Researcher: The binder covers a surface of strands and loops on a target known as Putative secreted protein.

The target sequence is MKLKQTILAGLLMAPFFTHSAVTVEVPTGLQMLTVNGKDAGYSNFGFDSNKNIQLEDGVNQIAFRISKIVRETGQEKTKYKSQPMVATFYGKDALITFKVPNITTLAEGSVYNDNPTFELIVKSGEINNIAKGQLGVTFALAADLEKEIATFNKTKAPASLANYQKIAPEVPTLSGDSYTDLKASFKAASLEERKKFLTWAISNLDE

The starting design, a 72-residue minibinder, is SPPEYAIDDIDEFERFVRAVRKYARIGDEFELYLDRDFNLDAAREILREYGLDDYEIEPDDGFLRLRLRKRR

This is the structural model for those sequences.
Amino acid sequence: MKLKQTILAGLLMAPFFTHSAVTVEVPTGLQMLTVNGKDAGYSNFGFDSNKNIQLEDGVNQIAFRISKIVRETGQEKTKYKSQPMVATFYGKDALITFKVPNITTLAEGSVYNDNPTFELIVKSGEINNIAKGQLGVTFALAADLEKEIATFNKTKAPASLANYQKIAPEVPTLSGDSYTDLKASFKAASLEERKKFLTWAISNLDE
Amino acid sequence: SPPEYAIDDIDEFERFVRAVRKYARIGDEFELYLDRDFNLDAAREILREYGLDDYEIEPDDGFLRLRLRKRR
Repeated sequence: MKLKQTILAGLLMAPFFTHSAVTVEVPTGLQMLTVNGKDAGYSNFGFDSNKNIQLEDGVNQIAFRISKIVRETGQEKTKYKSQPMVATFYGKDALITFKVPNITTLAEGSVYNDNPTFELIVKSGEINNIAKGQLGVTFALAADLEKEIATFNKTKAPASLANYQKIAPEVPTLSGDSYTDLKASFKAASLEERKKFLTWAISNLDE
Repeated sequence: SPPEYAIDDIDEFERFVRAVRKYARIGDEFELYLDRDFNLDAAREILREYGLDDYEIEPDDGFLRLRLRKRR
């Protein structure tokens, strides 16, 4: 019996929860541009602690930028908008947010725009295969963001949906050696599932 | 103090106002920073259309600062 394959496949298919979703907390200072190929519309602003985007389990893609008031030479307020960034990832029953540097001056923002970076922070649940990208300063200037992200998704960039689908997680090939197969299945599982398994396994060694 | 938002144009302003209508809690306050040449007639019309009548506009450095409170 290939119980290990059944267990792993069941974990990957955990849509058997009655309500399972990927929740994105949008921090103040971030502006959503597209969510799953659609213009973020009125959902693109972060409002303190009560601004969540609900997404279905599976592959999700979010394009966003920093948009905030910063200081210029002489301490005068000025607008700063970063180069747009994109994250493509698999999620299941998860709560996430995005972390970016705290940019407070236009000079800091200018340096950041040359090579913007961010972290996808997993607060709970399963997130796998995070791919990141930069969309270029002209992306947010376009009249039709849905067309722009669709064009991006035809490229060979890691976060492009065309490319991301090719590198999706693989089901481990079973070798028939019990120890090797367990290691392969364990390495293929999410960090959260690996932690849960280790806790369970340690508690059940004598059984 | 209320969170500050950089608003570039009337389309972004309308998106923000729609977001306030849908997601903000009653009593939430916001500060929108608009360029000095921003189309305030259009902005006021959008606010009226979405039933947001508690706001004030004041200069702040090189901007017009629109402070908005959701009353209902």

What does that surface offer?

Modeller: One target loop presents the aromatic Y42, F45 and F47, largely to the binder's first helix. Nearby, target strands present I69 and the positively charged K77, K79 and K81 to the binder's strands and loops. All structures and binding outcomes here are computed, not measured.

Researcher: Would E4D with Y23F tighten or loosen the grip on the target?

Modeller: Loosen it greatly, by prediction. In the parent, our best design so far, E4 on the first strand touches target I69 and forms a salt bridge with K77, while Y23 on the first helix lies against target Y42 and F47. The candidate cannot be placed reliably, so neither replacement can be singled out.

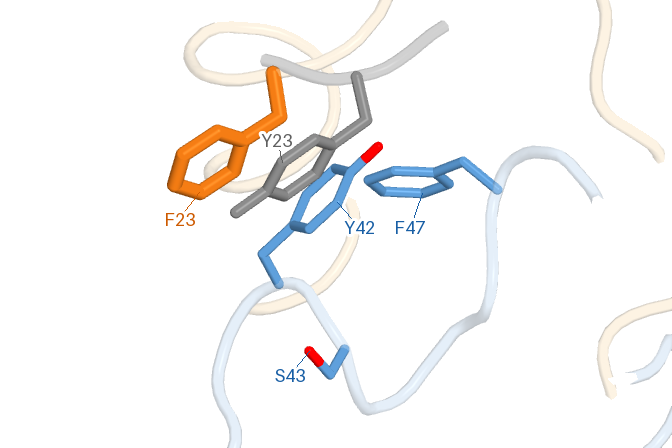
Y23F is shown with target Y42, S43 and F47, the old side chain gray, the new one orange and target residues blue. Only one of the repeated predictions is pictured each time, with dashes for its possible hydrogen bonds; the text goes by what most predictions agree on, which may be fewer bonds.

Researcher: Would the binder bind better or worse after E4D alone?

Modeller: Worse, as modelled, though less severely than with Y23F added. The pose changes: D4 touches target T28 and forms a backbone hydrogen bond with I69, but the K77 salt bridge disappears. Aspartate keeps the charge and may simply be too short.

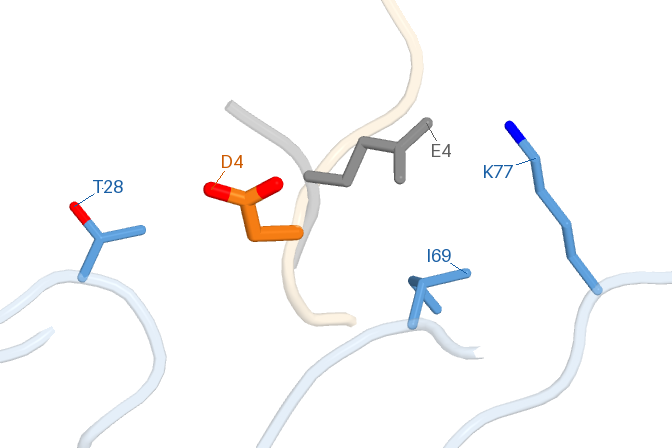
E4D is shown with target T28, I69 and K77.

Researcher: Suppose someone swapped in I7L. Would that be an upgrade for binding?

Modeller: No, the prediction is more of a wash, so the parent stays. Both side chains reach target F45 from the first strand. The backbone hydrogen bond to target K79 goes, but the retained hydrophobic contact may suffice.

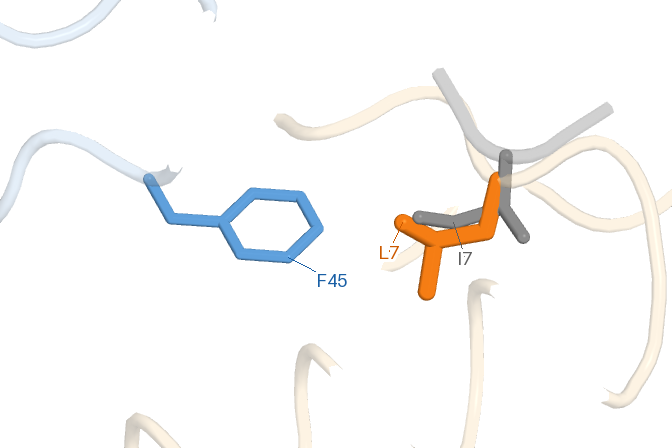
I7L is shown with target F45.

Researcher: Would I7Q with R15Q tighten or loosen the grip?

Modeller: It is predicted to loosen sharply, with no dependable pose. In the parent, I7 touches target F45, while R15 on the first helix pairs with target D39 and rests against G41. Losing hydrophobicity at one site or charge at the other could be responsible.

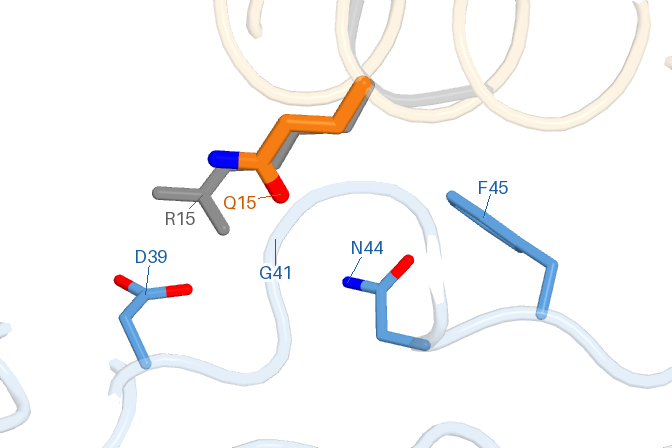
R15Q, laid onto the parent's pose, is shown with target D39, G41, N44 and F45.

Researcher: Is binding better or worse after F16L?

Modeller: Worse, the prediction says. F16 on the first helix lies against target F45 and F47, whereas leucine touches Y42 instead. Binder Y5 and I7 also lose their contacts with those phenylalanines, suggesting that the larger ring holds this cluster together.

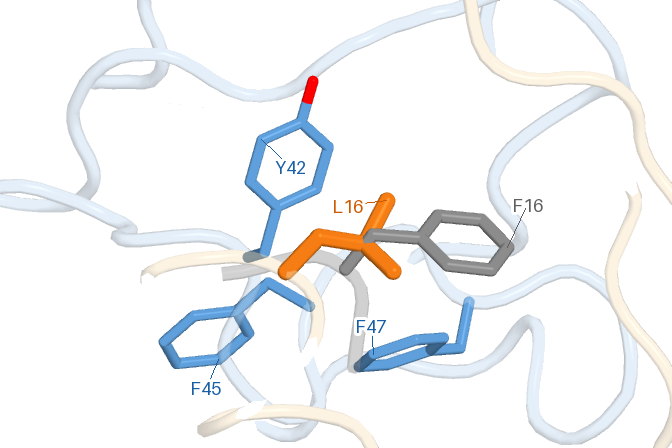
F16L is shown with target Y42, F45 and F47.

Researcher: Would A6E together with F16L be an upgrade?

Modeller: No, a large predicted downgrade. The parent's A6, on the first strand, touches target K79 and hydrogen-bonds through its backbone to K81. An acid might seem suited to those lysines, yet the pair fares worse than F16L alone. Crowding is possible, but there is no trustworthy pose to show it.

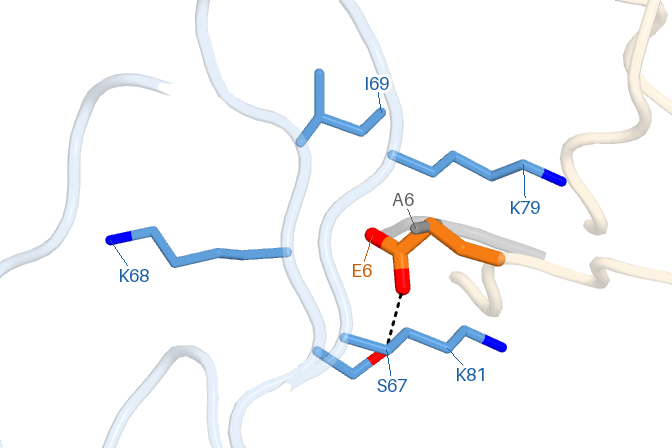
A6E is shown with target S67, K68, I69, K79 and K81.

Researcher: Would P3L with A19D tighten or loosen the hold?

Modeller: Loosen it, as computed. Binder position 3, in a loop, only grazes the target either way. On the first helix, D19 keeps alanine's contact with target F47 and adds a hydrogen bond to the Y42 backbone, but binder Y5 loses target G46 and F47. Charge may suit this aromatic patch poorly, though the replacements' effects cannot be separated.

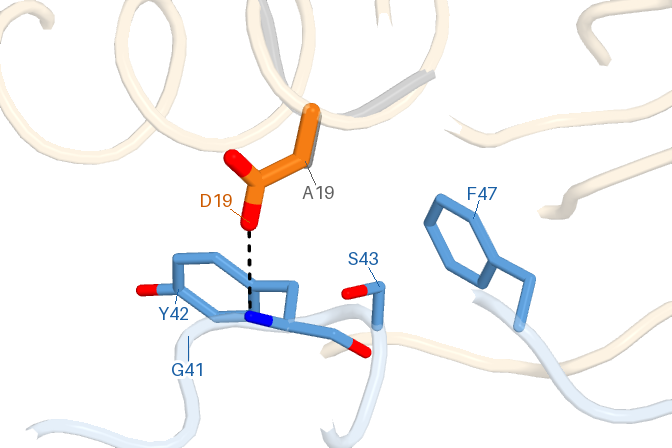
A19D is shown with target G41, Y42, S43 and F47, with the parent laid onto the new pose.

Researcher: Would it bind better or worse after Y5M?

Modeller: Neither, predicted binding is similar, and the parent stays. Y5 on the first strand touches target F47 and hydrogen-bonds to the G46 backbone. Methionine, in a different pose, meets target N44 and F45, which may compensate.

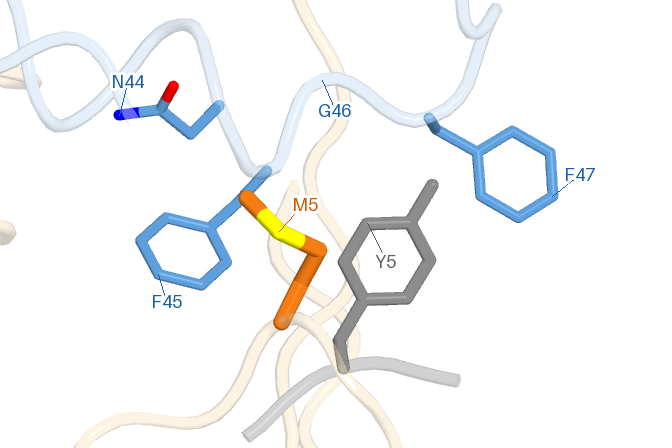
Y5M is shown with target N44, F45, G46 and F47.

Researcher: Suppose someone swapped in R18F. An upgrade?

Modeller: Yes, a predicted upgrade, and this candidate becomes the parent. Both residues contact target Y42 from the first helix, but a neutral ring may fit that tyrosine better. Binder K22 releases Y42, while binder Y5 gains target T28 and binder V20 gains target F47.

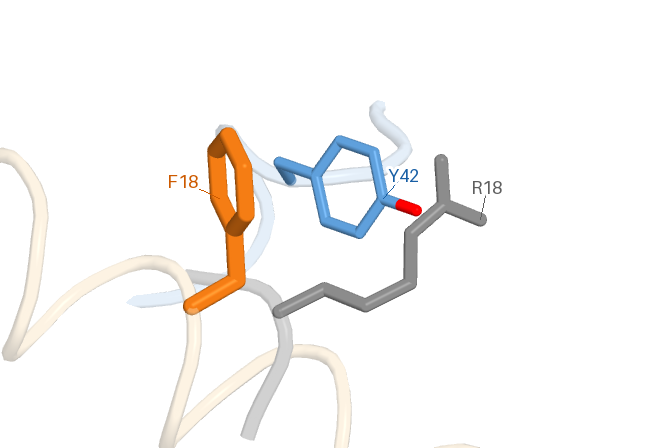
R18F is shown with target Y42.

Researcher: Would E4W tighten or loosen that parent's grip?

Modeller: Loosen it greatly, by prediction. Tryptophan touches target I69 and K77 and forms a backbone hydrogen bond with I69, but cannot make glutamate's salt bridge to K77. Taken with E4D, this suggests the position needs both negative charge and reach.

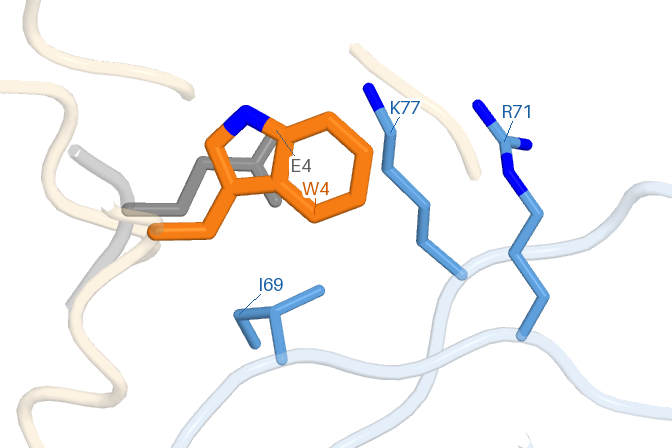
E4W is shown with target I69, R71 and K77.

Researcher: Is binding better or worse after D11S with E12Q?

Modeller: Better, as modelled, so both join R18F in the parent. On the first helix, position 11 has no lasting target contact before or after. Q12 still touches target F45 but gives up glutamate's hydrogen bond to Q31 and salt bridge to K81. Elsewhere, binder D8 gains a salt bridge to target R65. That rearrangement may help, but neither replacement can take the credit alone.

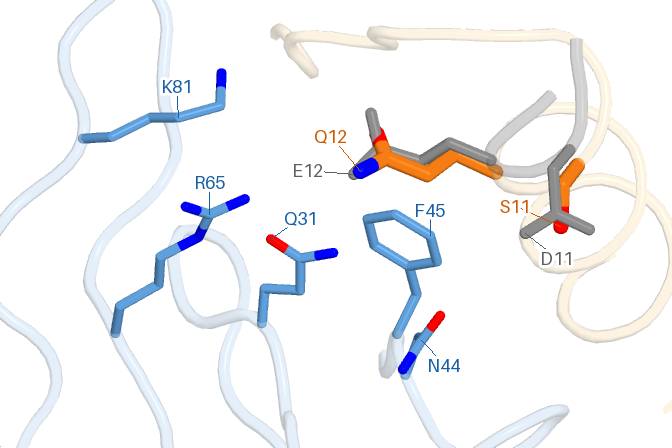
E12Q and D11S are shown with target Q31, N44, F45, R65 and K81.

Researcher: Would swapping in L64I be an upgrade?

Modeller: No, a steep predicted downgrade. Neither residue, on the fourth strand, keeps contact with the target. A salt bridge between the parent's E4 and target R71 disappears, but the contacts do not explain how so modest a change costs so much.

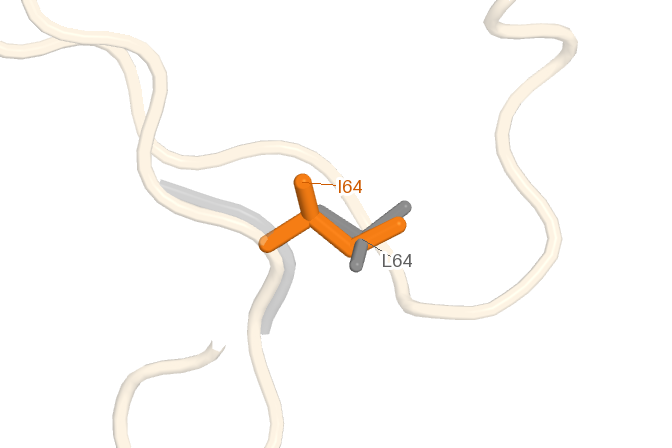
L64I is shown with no target residue near enough to draw.

Researcher: Would F63Y tighten or loosen the grip?

Modeller: The computed grip is far looser. F63, also on the fourth strand, lies against target I69, K77, T78 and K79. Tyrosine keeps the last two and hydrogen-bonds to the K79 backbone, but loses I69 and K77. Accommodating the hydroxyl may pull the ring out of place.

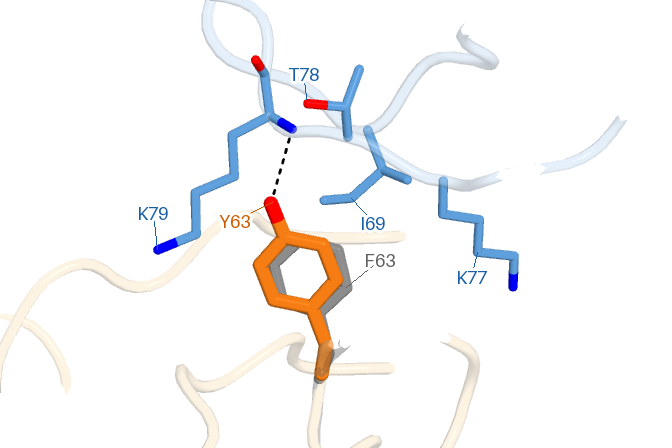
F63Y is shown with target I69, K77, T78 and K79.

Researcher: Would it bind better or worse after P3A with Y33R?

Modeller: Far worse, by prediction, and its placement is uncertain. The parent's P3 only brushes target T28, while Y33 on the second strand touches target I69 and K77 and hydrogen-bonds to the latter. Arginine could repel that lysine, although P3A may contribute too.

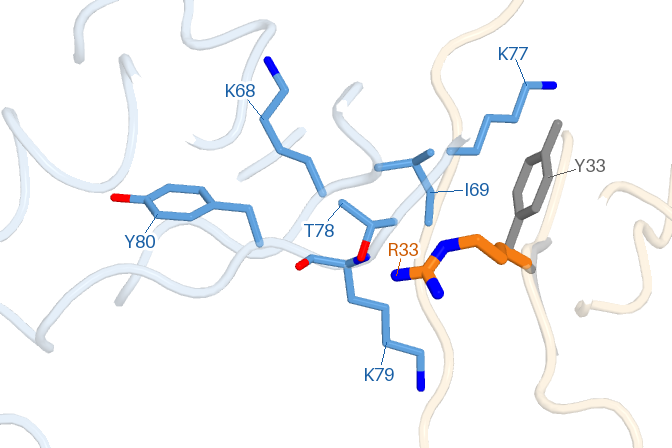
Y33R, laid onto the parent's pose, is shown with target K68, I69, K77, T78, K79 and Y80.

Researcher: Suppose someone swapped in D61G. Would that be an upgrade?

Modeller: Yes, a predicted upgrade, and it is kept. D61, in a binder loop, hydrogen-bonds to the backbone of target K77 but presses against the negatively charged E76. Glycine makes no lasting target contact, so relief from repulsion may outweigh the lost bond. Binder E14 also gains a hydrogen bond to target Y42.

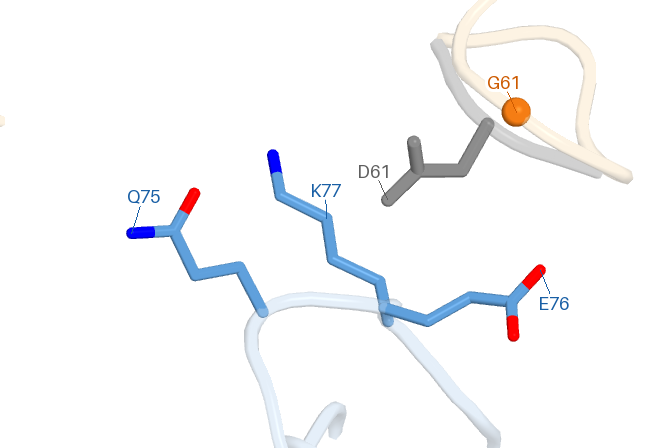
D61G is shown with target Q75, E76 and K77.

Researcher: Which design is best overall?

Modeller: The one carrying D11S, E12Q, R18F and D61G, which has a confidently modelled interface and is predicted to bind far better than the start.

Its sequence is SPPEYAIDDISQFERFVFAVRKYARIGDEFELYLDRDFNLDAAREILREYGLDDYEIEPDGGFLRLRLRKRR

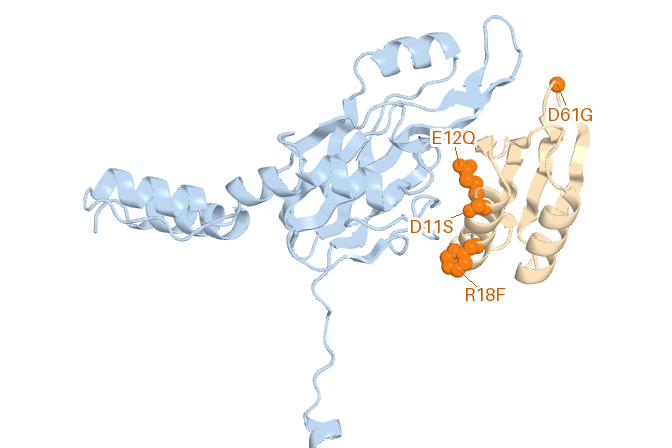
The final complex shows the target in pale blue and the binder in pale orange, with side chains that differ from the start as orange spheres.

Researcher: What does this target want from a binder?

Modeller: Against the target's aromatic loop, the predictions favor phenylalanine at binder positions 16 and 18, supported by the nonpolar A19 and V20, with R15 pairing with target D39. Binder position 5 tolerates methionine, and position 7 leucine.

Along the target's positively charged strands, they favor glutamate at binder position 4 and the rings of Y33 and F63, while binder D8, D35 and D60 supply further salt bridges. Acids are not favored everywhere: the neutral pair S11 and Q12 does better, as does G61 in place of an acid beside target E76.

The predictions argue against shortening binder E4 or trading it for tryptophan, shrinking F16, adding a hydroxyl to F63, and assuming that L64 is free to change because it lacks target contacts. Acids at binder positions 6 and 19, glutamines at 7 and 15, phenylalanine at 23 and arginine at 33 also look risky, though that evidence comes only from paired replacements.